# Side-chain changes in a minibinder against a Tieghemiomyces parasiticus protein

The target is the RlpA-like protein double-psi beta-barrel domain-containing protein from Tieghemiomyces parasiticus.

Target sequence, possibly a single domain: MTSILTPPIVAATKTVPAFRQEDHVMVGSCNIRCEPGSLWISLGSAEMQNPPNPNSNPKCGKLATVTFDGGPPLNLTITDTCDDCGHNGYAVAVSGAAAKALGPKFMALDRPDITYSINS

Starting minibinder sequence: FIYPKSPKAFLTSPNEYLLEAKVRVPSKEEPRVEVFVEINGKERKVEPSVVLRDGVLYFTAPISTDTDPLNYRVRVRIL

Here is the predicted structure of the unmutated complex.
């Protein structure tokens, strides 16, 4: 049998502004506890499209792959929704640990653009 | 009932969280509301601080729990 497989499905990528979130213990819209030092992302409302119970969103607990400025990819757990991050509901927030992992250039900027895709 | 789409609970001290949530409402004036929080399958009514701004009710309430991690769900009734 020939291996004429479909090409790998490449999830759509988006380039959006990213906020840095302070590292507090919190439980967001996915009902997943976020600890200081953990790597998580809060996606915009247009991306999440939460059902009436946001805990049931199938994106909760999945990984988003983030890059900044052509740097190495970083996998962040989707744990929360940012209703008012802007950019037509697609801007995101990243955990403090994620921001530090993206590097000092990211940390020096106010709301730098990042590129993300959701791993399926 | 209305279910907030992006509730958040921030740990403020051991076994205490500050709940923050918002819902869009059709009223131009601040409606009377009842807010309920289910924690680990047990629902309680909470007394929130409420602000209406541009058709959105923002509310905060302290919640205490004897469990960690917190597992919660919020719903709101407009009176």
């Amino acid at each position: 049998m020939t291996s004429i497989l479909t090409p790998p499905i490449v999830a759509a990528t988006k380039t959006v502004p990213a906020f840095r979130q302070e590292d507090h213990v919190m439980v967001g819209s996915c009902n997943i506890r976020c600890e200081p030092g953990s790597l998580w992302i809060s996606l915009g409302s247009a991306e999440m499209q939460n059902p009436p119970n946001p805990n049931s969103n199938p994106k909760c607990g999945k990984l988003a792959t983030v890059t900044f400025d052509g740097g190495p990819p970083l996998n962040l757990t989707i744990t929360d929704t940012c209703d008012d991050c802007g950019h037509n509901g697609y801007a995101v927030a990243v955990s403090g640990a994620a921001a530090k992992a993206l590097g000092p250039k990211f940390m020096a900027l106010d709301r730098p653009d990042i590129t993300y895709s959701i791993n399926s | 009932f209305i279910y907030p789409k992006s509730p958040k609970a921030f740990l403020t001290s051991p076994n205490e969280y500050l709940l923050e949530a918002k819902v869009r409402v059709p009223s131009k004036e601040e409606p009377r509301v009842e807010v309920f929080v289910e924690i680990n399958g047990k629902e309680r009514k909470v007394e929130p601080s409420v602000v209406l701004r541009d058709g959105v009710l923002y509310f905060t309430a302290p919640i205490s729990t004897d469990t960690d991690p917190l597992n919660y769900r919020v719903r709101v009734r407009i009176l």

All structures and outcomes described here were predicted by computation, and none was measured in an experiment.

## Strand 1 and its neighbors

The first mutant was P7Y. In the parent, meaning the best design so far, P7 sat in the loop before strand 1, touching the target's S29 and P54 and sharing a backbone hydrogen bond with S29. Predicted binding was greatly reduced. The mutant could not be placed on the target with confidence. Tyrosine may be too large for this spot, and it also gives up proline's restraint on the backbone.

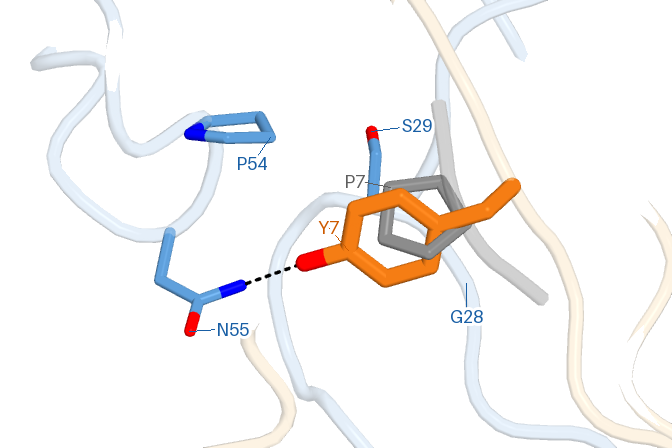
P7Y is shown with the old side chain in gray, the new one in orange, and the target's G28, S29, P54 and N55 in blue. Here and below, any dashes link polar atoms that lie close in one sampled model; the text goes by what most predictions agree on, which may be fewer bonds.

L11I changed a strand 1 residue that lay against the target's V25 and formed a backbone hydrogen bond with it. The calculation disfavored this mutant. Isoleucine kept the same interactions, so the contacts do not explain the loss, although branching closer to the backbone may fit less comfortably.

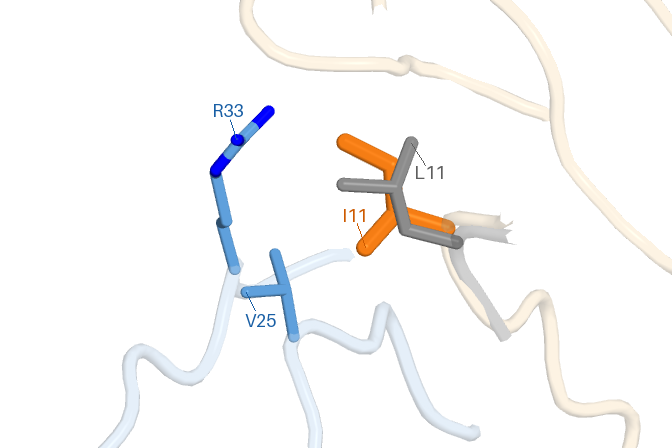
L11I is shown with the target's V25 and R33.

In strand 7, R73F replaced an arginine that rested against the target's N53. Predicted binding was greatly improved, and this mutant became the parent. Phenylalanine touched the same residue, so no new partner accounted for the gain. A flat, uncharged ring may cover this surface better than a flexible, charged chain, with less cost in shedding water.

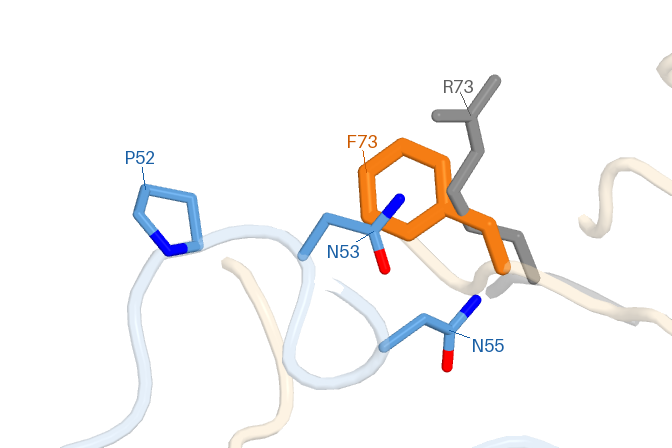
R73F is shown with the target's P52, N53 and N55.

Next came L11Y+Y17E. The binder's L11 met the target's V25, while Y17, in strand 2, hydrogen-bonded to the target's R33. The pair was strongly disfavored by the calculation. Y11 kept its hold on V25, spread onto the target's M26, V27 and R33, and hydrogen-bonded to R33. However, E17 found no lasting partner, and the binder's K8 lost touch with M26. Either change could be responsible. A glutamate evidently need not form a salt bridge just because its predecessor reached an arginine.

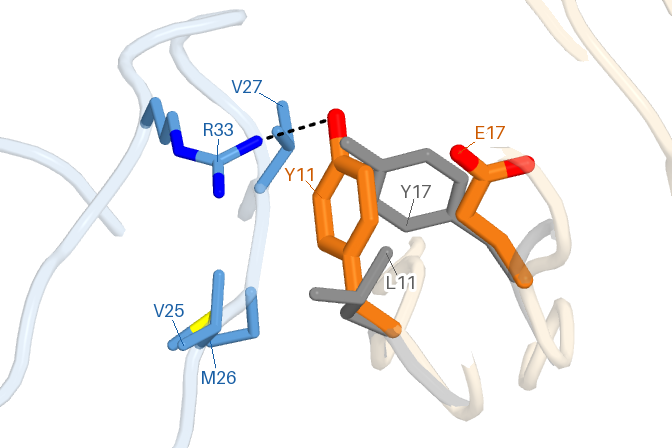
L11Y+Y17E is shown with the target's V25, M26, V27 and R33.

A9R+F10M altered adjacent residues of strand 1. A9 shared a backbone hydrogen bond with the target's V27, and F10 leaned on the target's M26. Predicted binding was sharply reduced. R9 kept the backbone bond, touched V27 and hydrogen-bonded to the target's N31, while M10 met the target's H24 and M26. Elsewhere, the binder's F73 gained the target's P52, but its K5 no longer lay against the target's N50 and P51, and its L70 left V27. The new side chains may have shifted the binder's seating, though their effects cannot be separated.

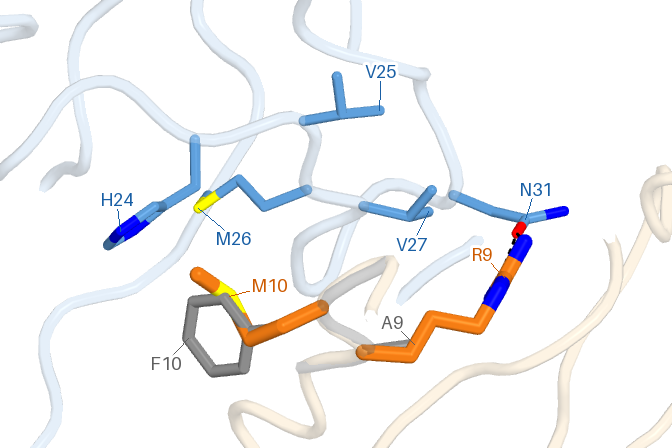
A9R+F10M is shown with the target's H24, V25, M26, V27 and N31.

## Strand 7, its adjoining loop and strand 1

Y72Q changed a strand 7 tyrosine whose side chain lay against the target's V27 and hydrogen-bonded to the backbone of V27 and G28. Its own backbone bonded to the target's N31 and N55. Predicted binding was reduced. Glutamine preserved the interactions with V27 and G28 but lost those with N31 and N55. The binder's N71 gained a backbone bond to N31 and its S6 a bond to the target's D80, while its K5 left the target's P51. A rigid ring probably holds a polar group in place here better than a flexible chain does.

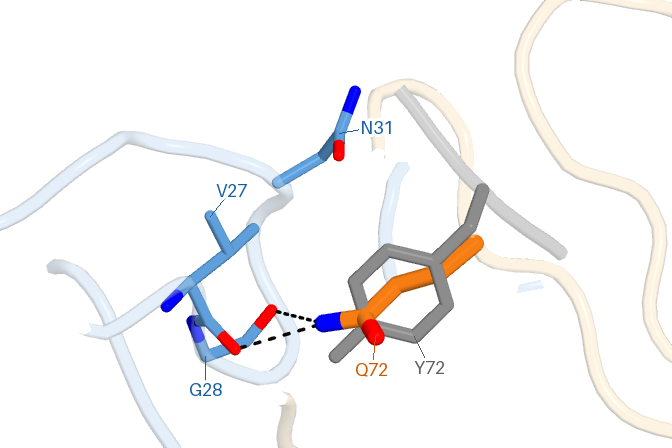
Y72Q is shown with the target's V27, G28 and N31.

D68E lengthened a binder loop residue that formed a salt bridge with the target's R33. The calculation favored the change, and it was carried forward alongside R73F. The salt bridge remained, with no new partners. Glutamate's extra methylene may let the same charge reach the arginine with less strain.

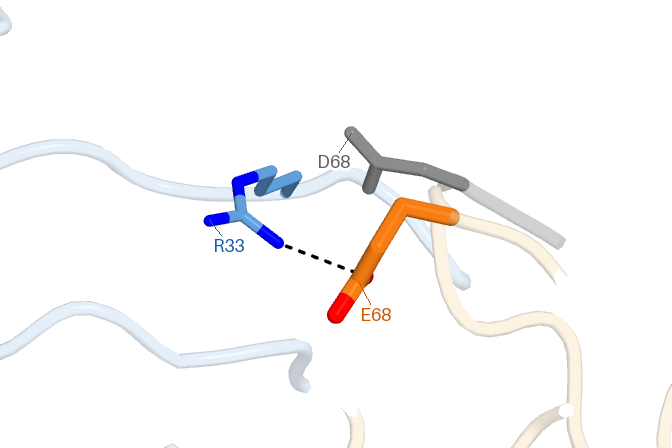
D68E is shown with the target's R33.

K8R+F73L combined changes in strands 1 and 7. The binder's K8 touched the target's M26, formed a salt bridge with D80 and hydrogen-bonded to the backbone of T81, while F73 covered the target's N53. This mutant was heavily disfavored by the calculation. R8 kept M26 and D80 and added a hydrogen bond to the target's Q21, but lost the bond to T81. L73 still touched N53. The loss could reflect arginine's broader tip, the missing aromatic ring, or both.

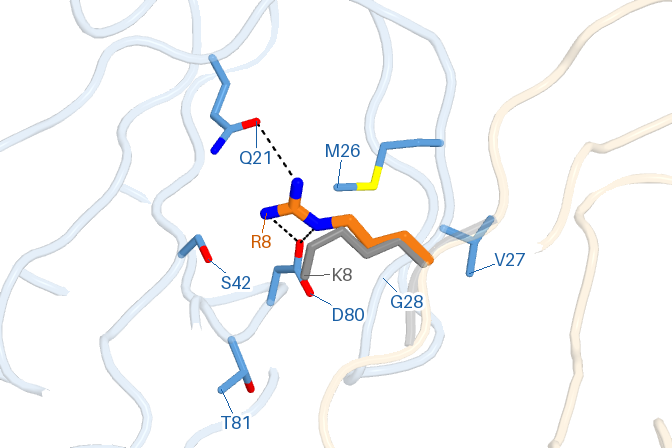
K8R is shown with the target's Q21, M26, V27, G28, S42, D80 and T81.

In A9V+F10L, the residues replaced were the alanine paired with the backbone of the target's V27 and the phenylalanine then touching its H24 and M26. Predicted binding was much reduced. V9 kept the backbone bond and pressed against V27, while L10 reached only H24. The binder's K8 and Y17 lost their hydrogen bonds to the target's T81 and R33. Its L70 moved from V27 to R33, and its E68 and Y72 lay closer against R33 and N31, respectively. Crowding at position 9 or poorer coverage of M26 could have caused this rearrangement.

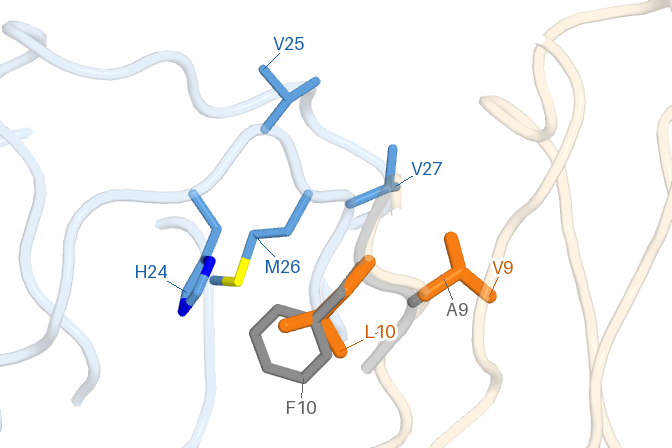
A9V+F10L is shown with the target's H24, V25, M26 and V27.

Y72W put a larger ring in place of the binder tyrosine that hydrogen-bonded to the target's V27, G28, N31 and N55. The calculation strongly disfavored it. Tryptophan still touched V27, but all those hydrogen bonds disappeared. Together with the milder loss for glutamine, this suggests that the site needs a well-placed polar tip on a ring of tyrosine's size.

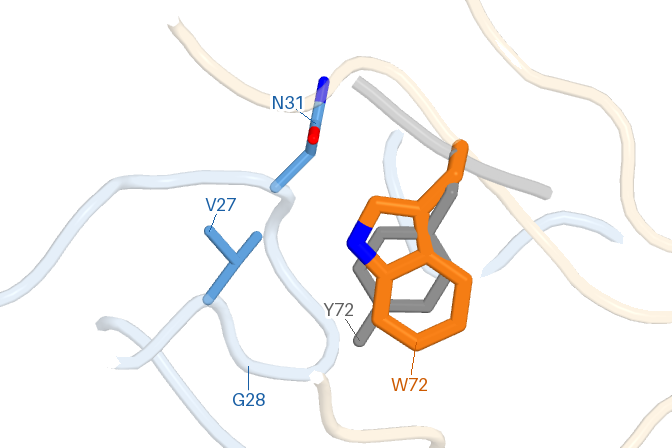
Y72W is shown with the target's V27, G28 and N31.

F1D+N71Q changed the binder's N-terminal residue, which had no persistent contact with the target, and a loop asparagine that hydrogen-bonded to the target's N31. Predicted binding was improved, and both changes joined R73F and D68E in the parent. D1 likewise stayed free of the target, whereas Q71 lay against N31 and hydrogen-bonded to its backbone. The longer amide is a plausible source of the gain, but neither change was tested alone.

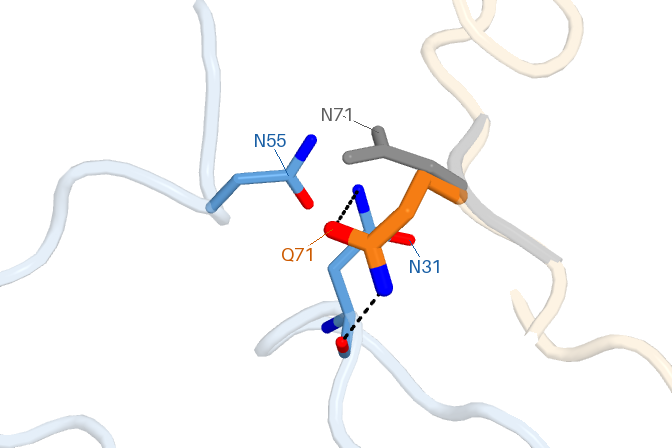
N71Q is shown with the target's N31 and N55.

## The N-terminal region and the scaffold

F10Y added a hydroxyl to the strand 1 ring that sat on the target's M26. Predicted binding was essentially unchanged, and the parent kept F10. Tyrosine touched the target's H24 as well as M26, and the binder's K8 lay closer against the target's D80. The ring apparently did the same job, with no hydrogen bond from the hydroxyl to the target.

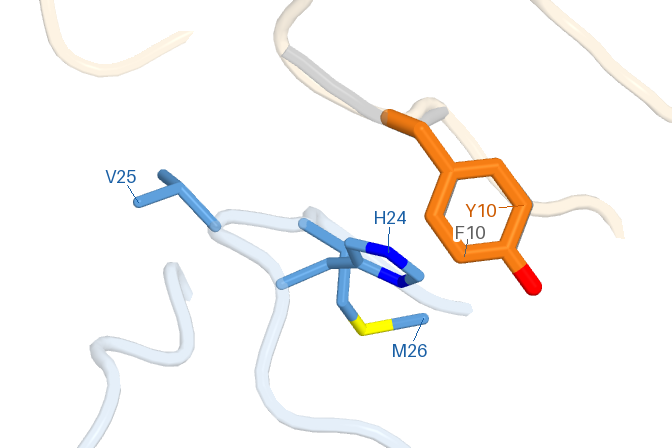
F10Y is shown with the target's H24, V25 and M26.

Y3M+A9H replaced a binder loop tyrosine resting on the target's P52 and the alanine bonded to the backbone of the target's V27. The result was a large reduction in predicted binding. M3 touched the target's P52 and N53, and H9 kept the backbone bond. However, the binder's K5, K8 and L70 lost contact with the target's P51, M26 and V27, respectively. Bulk at position 9 may again have unsettled the interface, though losing the ring at position 3 could also matter.

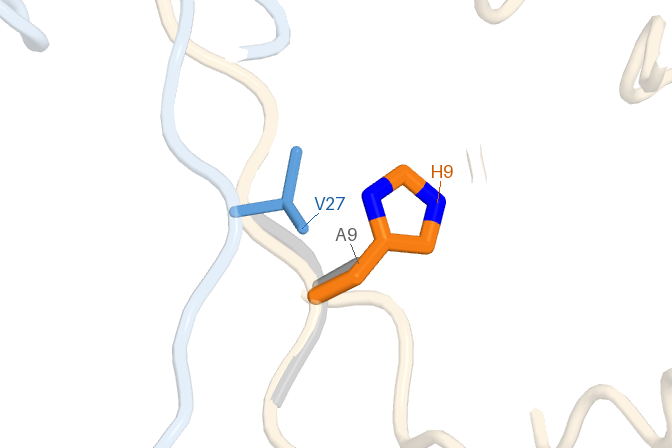
A9H is shown with the target's V27.

A9K changed only the binder alanine that paired with the target's V27. It was strongly disfavored by the calculation, which gave no reliable arrangement of the complex. This isolated a cost of putting a long, charged side chain at position 9. Since the mutants carrying arginine, valine or histidine there also fared poorly, a shortage of room is a reasonable inference, although each of those had a second change.

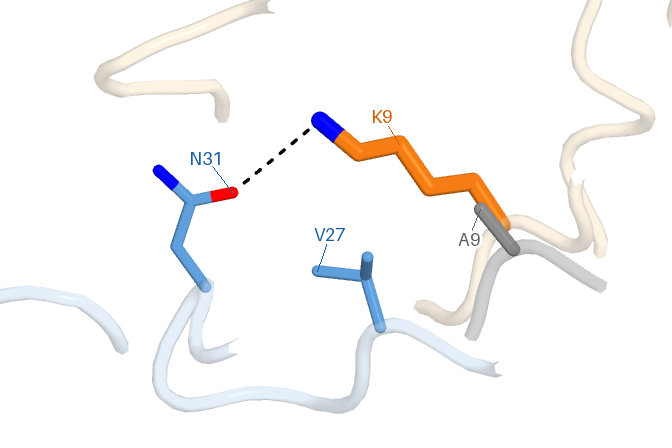
A9K is shown with the target's V27 and N31.

L52F, in the binder's strand 5, changed a residue with no sustained contact with the target. The calculation was about neutral toward it, and the parent was retained. Phenylalanine also stayed clear of the target, which probably explains why the exchange mattered so little.

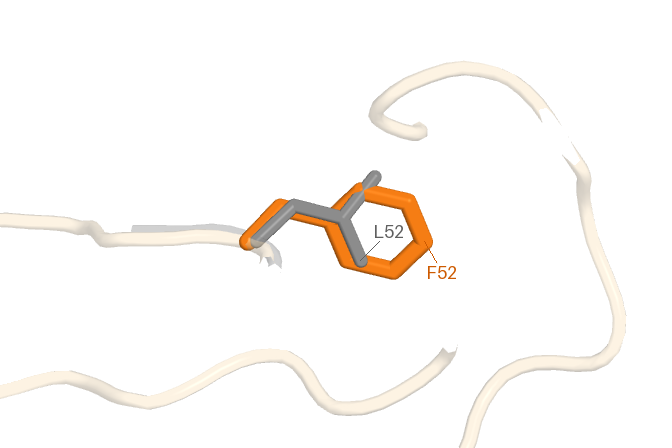
L52F is shown with no target residue near enough to be drawn.

Y3R+Y17L replaced the binder tyrosines that covered the target's P52 and hydrogen-bonded to its R33, respectively. Predicted binding was severely reduced. The modelled complex was too uncertain for contacts to be assigned. Aromatic rings often stack well on proline, and a leucine side chain cannot hydrogen-bond to arginine, so either change could have contributed.

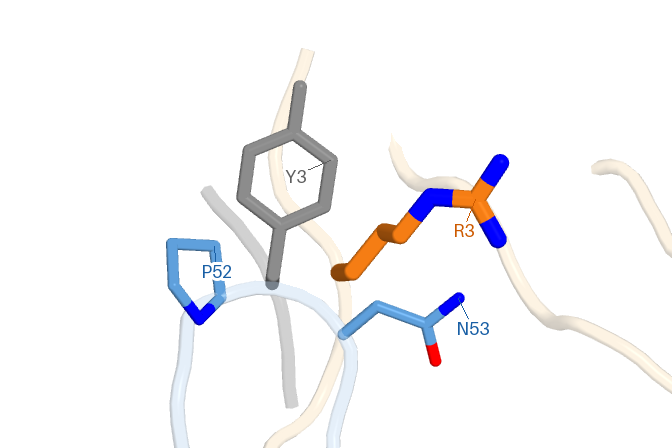
Y3R is shown with the target's P52 and N53.

P7A shrank the binder proline that touched the target's S29 and P54. This change was disfavored by the calculation. Alanine preserved the backbone hydrogen bond with S29 but no longer nestled against either residue. With both a smaller and a larger replacement doing worse, proline probably supplies the fitting amount of bulk while stiffening the loop.

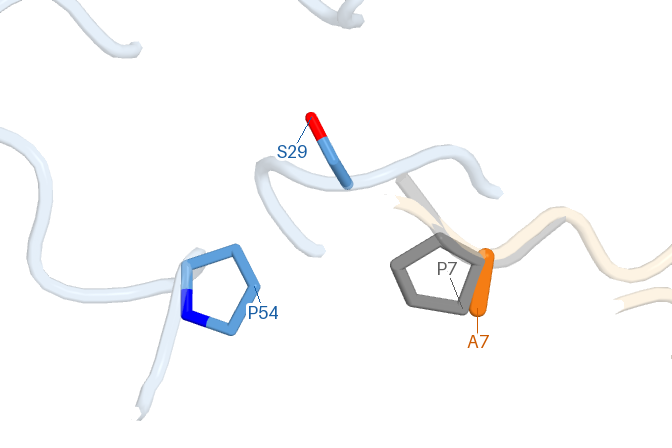
P7A is shown with the target's S29 and P54.

## The whole interface

The best design overall carried F1D+D68E+N71Q+R73F. Its predicted binding was greatly improved over the starting design, and its interface was modelled with confidence.

Final minibinder sequence: DIYPKSPKAFLTSPNEYLLEAKVRVPSKEEPRVEVFVEINGKERKVEPSVVLRDGVLYFTAPISTDTEPLQYFVRVRIL

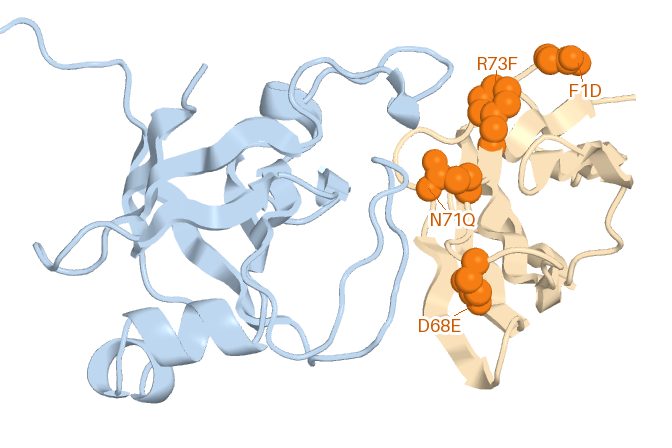
The final complex is shown with the target in pale blue, the binder in pale orange, and the side chains that differ from the start as orange spheres.

The predictions favor a binder whose residues 7, 9 and 11 pair through their backbone with the target's S29, V27 and V25. Along this stretch they favor proline at 7, a small alanine at 9 and leucine at 11. At position 10, phenylalanine or tyrosine can cover the target's M26.

In strand 7, the predictions favor tyrosine at 72, with its hydroxyl reaching the backbone of the target's V27 and G28, and phenylalanine at 73 against the target's N53, the change that brought the largest gain. In the preceding loop, they favor glutamate over aspartate at 68, opposite the target's R33. Glutamine at 71 appears to suit the target's N31, although it was favored only together with F1D.

The binder's Y3 on the target's P52, K8 at D80 and T81, and Y17 at R33 seem worth keeping, but they were changed only in pairs. The binder's K5, beside the target's N50 and P51, and K22, in salt bridges with D83 and D84, also contributed contacts and were never varied.

The predictions argue against enlarging position 9, replacing P7, putting isoleucine at 11, or giving up the hydrogen bonds of Y72. They also caution against adding local contacts at the expense of existing ones, since several mutants reached more of the target and were still disfavored.